Nanobody mutations against a DUF4873 domain-containing protein

The target was a DUF4873 domain-containing protein from Micromonosporaceae, possibly one domain of it. Its site combined arginine-rich strands with an adjoining loop. All structures and outcomes here came from model predictions, not from experiments.

Target sequence: MASLDEEYNGPEEEYRGPATLHDGEADHPVEIRLSARFEPVEGRFRWAGRTAPDETLRERVAGGLRQASLALPGSTAVDVRLSEPDPWGGIRLSGTGTPPWFRGFSV

Starting nanobody: QLQLVESGGGLVQAGGSMRLSCAASRNVPLSVMGWHRQAPGKQRELVAKIEDGIFDYADSVKGRFTISRDNTKNTVYLQMNSLKVEDTAVYYCAADEAPTFGWYWGQGTQVTVSS

Predicted starting complex, target first:
């Protein structure tokens, strides 16, 4: 449990680094940035982020891809939602529940 | 809903300078801010962006345009020097909201560079 006495930047509210998106057909290695917020009323995390620009992934999203599996290094894949490409050519990512990078957090 | 409002466009002679501003309607955290432009008959193209203090510029504007940001006002600026007729376009502000990474476009401001 993150303590109220500490700054809440344990292994982090953010992840920056590599990941793999699996779209049911192929793996897409991407560089991503993720951020999480705890929703007190809901009692759960929401997390979101974006990929660096990737033309192959952008084409799949333009073709209707909206859901995938996201795997961070050393972690089990989690469900992720994808949206239309952003103004910078990246794909917005979102999910709920324990953020995937929190798995490196003790206890 | 967050709105981005551009200002500062207009008519300028080639070789001149102009400064564009873009302000967010609410004080919310923004992770990426930047500018695109769309010339008549062309596709919208990235001009410049700032993400976490990292600057990115289109090759066609490097050395002539400078993007800057005032985080206390959620405002981004584009200083355009040594303007060319080819810089004539509608300039659009864009920004991402930090916690959600949702994004927004401004309505655009016309920049016309006369020879």
């Amino acid at each position: 449990m993150a303590s109220l006495d500490e700054e809440y930047n344990g292994p982090e509210e953010e992840y920056r680094g590599p990941a793999t998106l699996h779209d049911g057909e192929a793996d897409h290695p991407v560089e991503i940035r993720l951020s999480a917020r705890f929703e007190p009323v809901e009692g759960r995390f929401r997390w979101a982020g974006r990929t660096a620009p990737d033309e192959t992934l952008r084409e799949r999203v333009a073709g209707g891809l909206r859901q995938a599996s996201l795997a961070l290094p050393g972690s089990t894949a989690v469900d992720v939602r994808l949206s239309e490409p952003d103004p910078w050519g990246g794909i917005r990512l979102s999910g709920t529940g324990t953020p995937p990078w929190f798995r490196g957090f003790s206890v | 809903q967050l709105q981005l409002v551009e200002s500062g466009g207009g008519l300028v002679q080639a070789g001149g300078s102009m400064r564009l501003s873009c302000a967010a309607s609410r004080n919310v955290p923004l992770s990426v801010m930047g500018w695109h432009r769309q010339a008549p008959g062309k596709q919208r193209e990235l001009v410049a962006k700032i993400e976490d203090g990292i600057f990115d510029y289109a090759d066609s504007v490097k050395g002539r345009f400078t993007i800057s940001r005032d985080n206390t006002k959620n405002t981004v600026y584009l200083q355009m020097n040594s303007l060319k007729v080819e810089d004539t376009a509608v300039y659009y502000c864009a920004a991402d909201e930090a916690p959600t990474f949702g994004w927004y476009w401004g309505q655009g401001t016309q920049v016309t560079v006369s020879s």

Numbering is sequential along each chain, not by an antibody scheme. At the start, the binder's CDR2 faced target R16, R33 and R50, its CDR3 lay across the strands and loop, and several of its framework residues met target P87 and W88. Each trial was compared with the baseline, meaning the best design so far.

The first trial, F101V in CDR3, showed reduced predicted binding. The phenylalanine had rested against target R33, A48, G49, R50 and R92, with a backbone hydrogen bond to R92, whereas valine only grazed R92. Binder P99 and T100 gained backbone hydrogen bonds, but these apparently could not replace the ring.

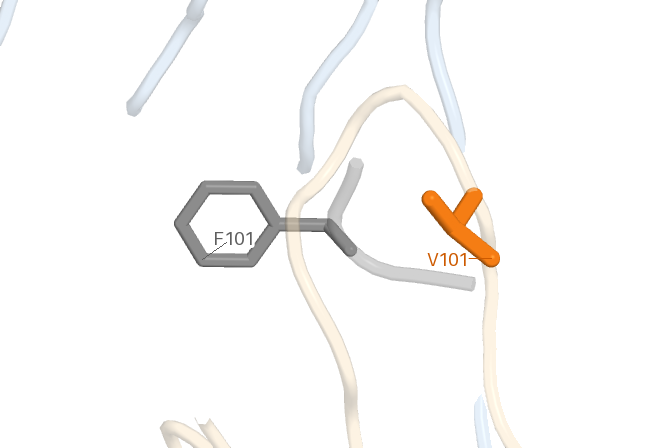
F101V, with the old binder laid onto the new pose, the old side chain gray and the new orange; target residues, blue in close-ups, are too distant to be drawn here. Each close-up shows one of several predicted models, with close polar atoms joined by dashes; some don't hold up in repeat predictions, and the text doesn't count them.

The F101W variant seemed, in the model, to bind more strongly than the baseline. Tryptophan kept the phenylalanine's contacts and added a hydrogen bond to target S35. Its broad ring and polar NH plausibly suited this patch, and W101 was carried forward.

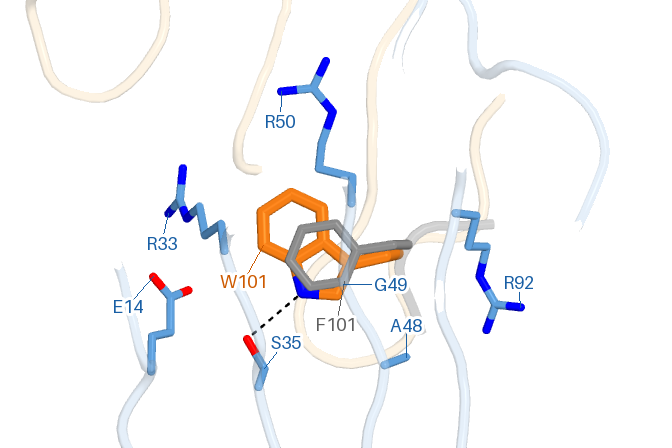
F101W with target R33, S35, A48, G49, R50 and R92.

W103V, also in CDR3, probably bound far less strongly, going by the prediction. The tryptophan had covered target E84 through P87 and R92. With valine the binder could not be placed reliably, suggesting that a short side chain could not span this surface.

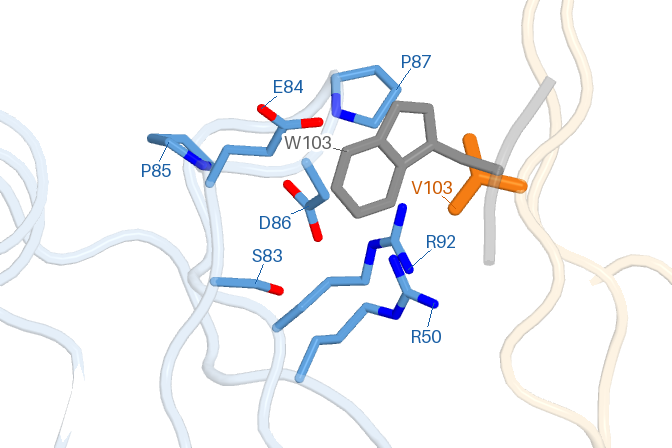
W103V with target S83 through P87 and R92.

With G34Y in CDR1, the binder's hold was expected to loosen greatly. Glycine had only brushed target W88, and the variant had no dependable pose. There may have been no room for a ring.

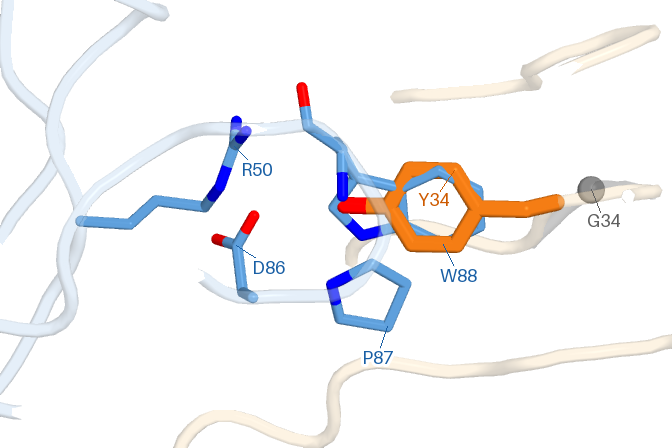
G34Y laid onto the earlier pose, with target R50, D86, P87 and W88.

The D52W variant, in CDR2, showed sharply reduced predicted binding. Aspartate had formed salt bridges with target R16 and R33. Tryptophan lay against both and made a backbone hydrogen bond to R16, but the pose shifted. Packing was apparently a poor substitute for charge pairing.

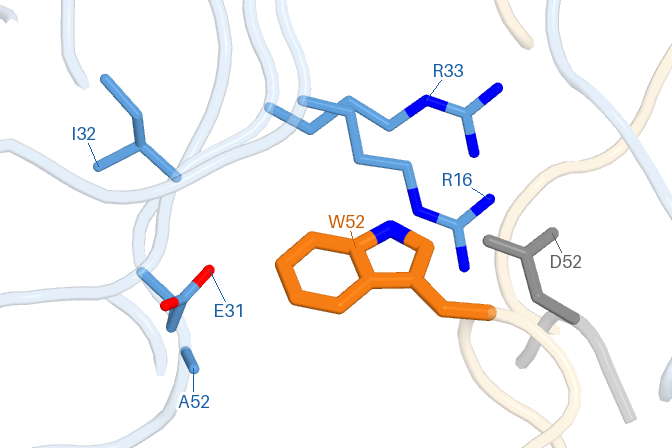
D52W, the old binder laid onto the new pose, with target R16 and R33.

D52Q appeared in the model to bind far less strongly than the baseline. No trustworthy pose emerged. Glutamine is polar but neutral, so both substitutions pointed to a need for negative charge beside target R16 and R33.

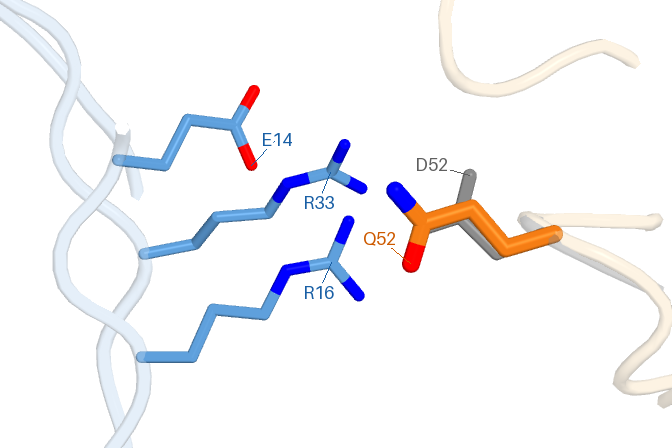
D52Q laid onto the earlier pose, with target E14, R16 and R33.

Next door, E51W was predicted to bind much less strongly. Glutamate had made salt bridges with target R33 and R50, and the variant found no convincing placement. Lost charge, added bulk or both could have been responsible.

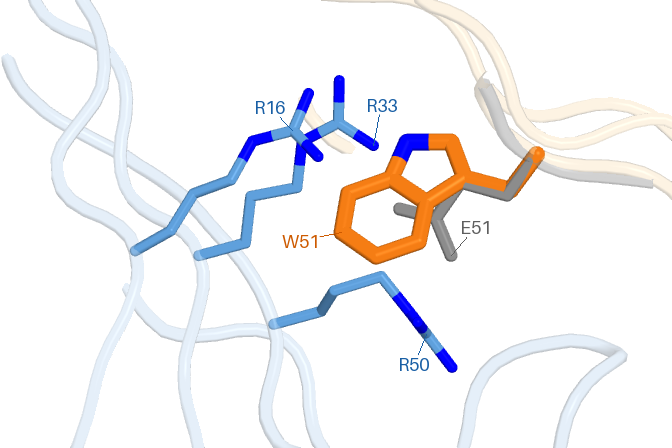
E51W laid onto the earlier pose, with target R16, R33 and R50.

With E51Q present, the modelled hold loosened greatly. Glutamine made no steady target contact, and binder D52 also lost both its salt bridges. Since the size hardly changed, the charge probably helped seat CDR2 on the arginines.

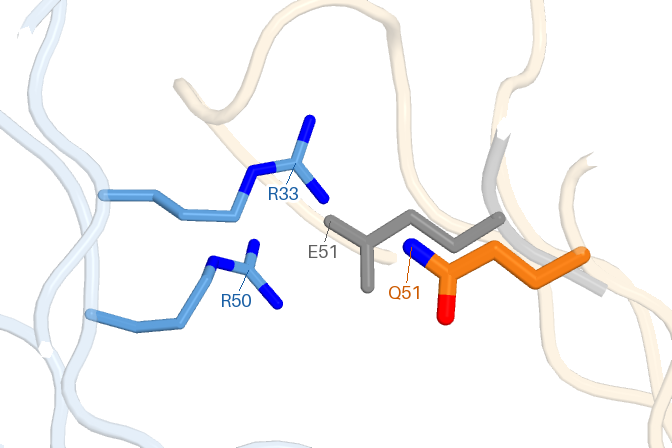
E51Q with target R33 and R50.

The G102E variant, in CDR3, showed improved predicted binding and became the baseline. Glycine and glutamate both only skimmed target R92, and binder E51 lost its salt bridge to target R50. Extra negative charge might suit an arginine-rich site, but the contacts did not explain the gain.

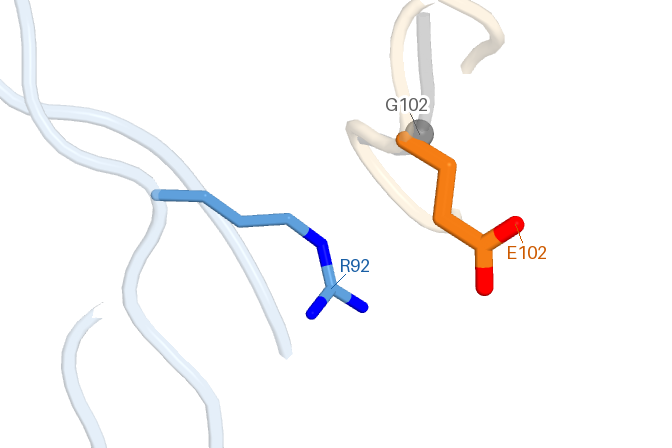
G102E with target R92.

A95L, in CDR3, seemed by the prediction to bind less strongly than the baseline. Neither side chain did more than graze target W88. Binder E51 regained its bridge to target R50, but binder K49 came near that same positive charge. Binder S31 lost a hydrogen bond to target R33, while W101 and W103 lost packing against target R92 and S83, respectively. The effect was probably indirect.

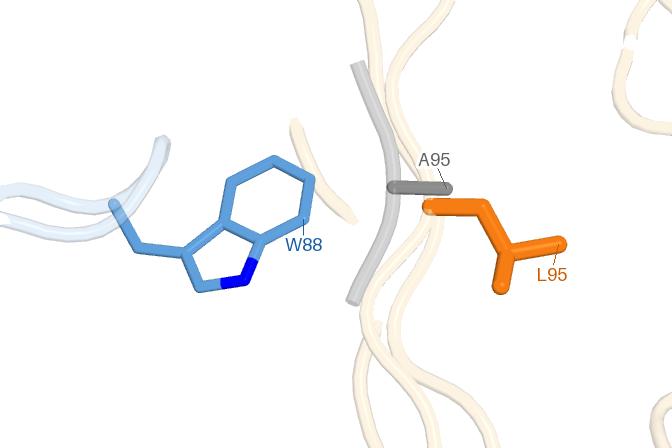
A95L with target W88.

W101D was computed to bind far less strongly. Aspartate formed salt bridges with target R33 and R50 but gave up the tryptophan's packing and hydrogen bonds, and binder D52 lost its bridge to R33. Alongside the valine result, this suggested that position 101 needed a large ring even among positive charges.

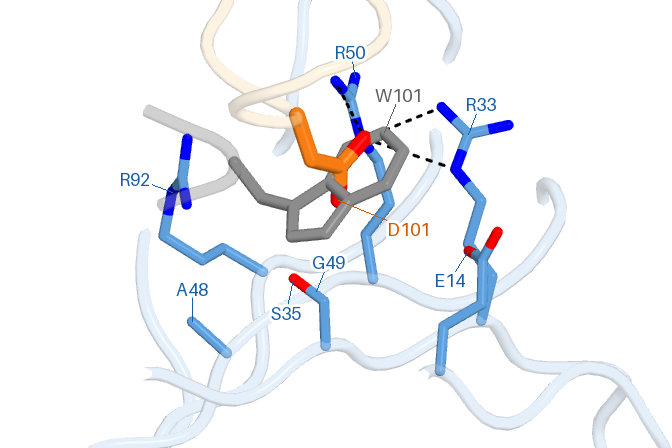
W101D with target R33, S35, A48, G49, R50 and R92.

With W103Y, the hold was expected to loosen. Tyrosine still reached target D86 and P87 but no longer S83, E84, P85 or R92. The smaller ring apparently did only part of the tryptophan's job.

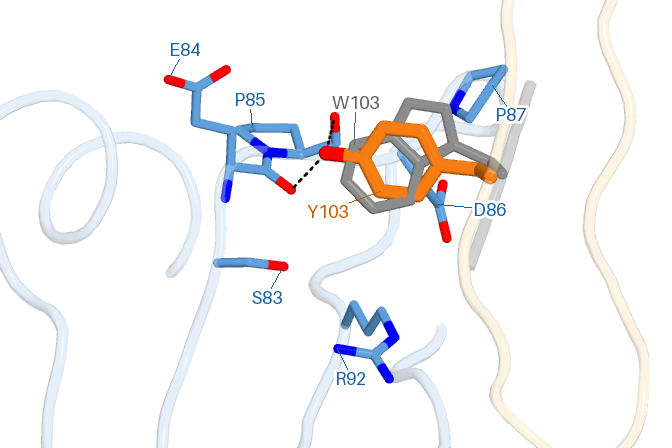
W103Y with target S83 through P87 and R92.

The A94M variant, in CDR3, showed greatly reduced predicted binding. Alanine had sat against target P87 and W88, and methionine gave no reliable pose. The longer side chain likely crowded the space that the target loop occupied.

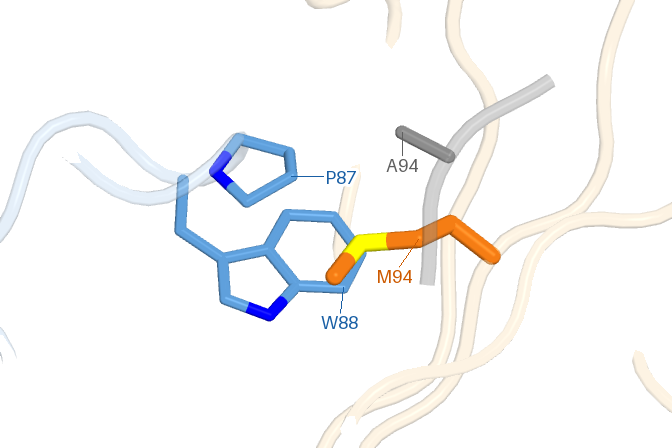
A94M with target P87 and W88.

D96I, in CDR3, appeared in the model to bind more strongly than the baseline and was carried forward. Aspartate had bridged to target R50 and both hydrogen bonded to and touched W88, but it sat near the like charge of target D86. Isoleucine nestled against R50 and W88. Nonpolar contact and relief of that repulsion may have outweighed the losses, which included binder E51's bridge to target R33 and the contacts of binder L46 and P99 with target W88 and R37.

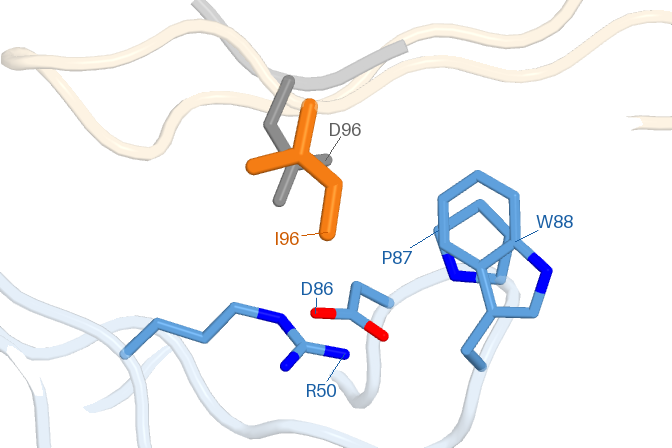
D96I with target R50, D86, P87 and W88.

I96F probably bound much less strongly, according to the prediction. Phenylalanine still met target R50 and W88 and also reached D86. Binder E51, P99 and W101 regained contacts, while E102 lost its packing against target R92. The contacts alone did not explain so large a drop, though the ring may have been too bulky.

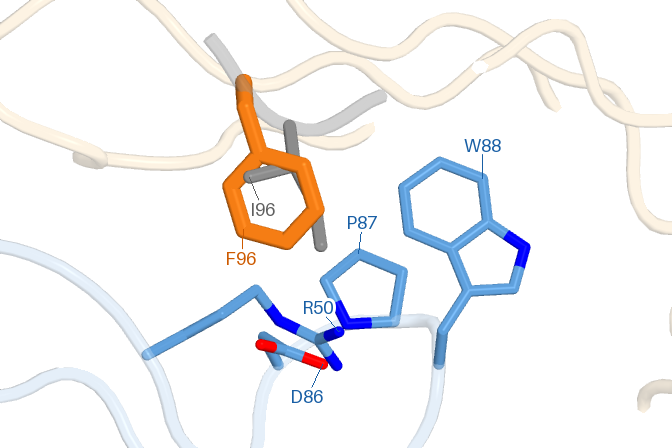
I96F with target R50, D86, P87 and W88.

With E102Y present, the predicted hold stayed about the same, so glutamate was retained. Both residues leaned on target R92, suggesting that negative charge was not essential here.

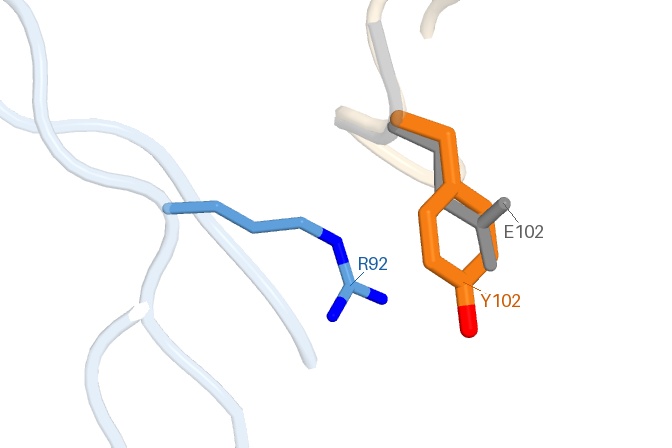
E102Y with target R92.

The best design overall was F101W/G102E/D96I, predicted to bind far better than the start, with a confidently modelled interface.

Final nanobody: QLQLVESGGGLVQAGGSMRLSCAASRNVPLSVMGWHRQAPGKQRELVAKIEDGIFDYADSVKGRFTISRDNTKNTVYLQMNSLKVEDTAVYYCAAIEAPTWEWYWGQGTQVTVSS

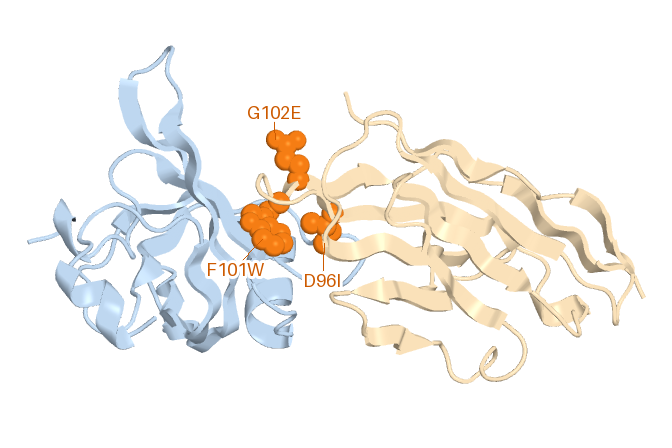
The final complex, target pale blue and binder pale orange, with the side chains changed by F101W/G102E/D96I as orange spheres.

Against this target, the predictions favored tryptophan at two binder positions: 101, covering the strands and hydrogen bonding to target S35, and 103, lying along the loop. Every smaller residue tried at either fared worse. Between them, position 102 accepted glutamate or tyrosine, with glutamate preferred to glycine.

In CDR2 they favored acids, with binder D52 paired to target R16 and R33. Binder E51 also resisted replacement, although it was tested before its salt bridges disappeared in later baselines.

Around target P87 and W88, which binder V32, H36, K49 and W105 helped enclose, the predictions favored a medium-sized nonpolar side chain at binder position 96 and small residues at 34, 94 and 95. The things to avoid were crowding that loop, neutralizing the CDR2 acids, and trading the ring at 101 for salt bridges.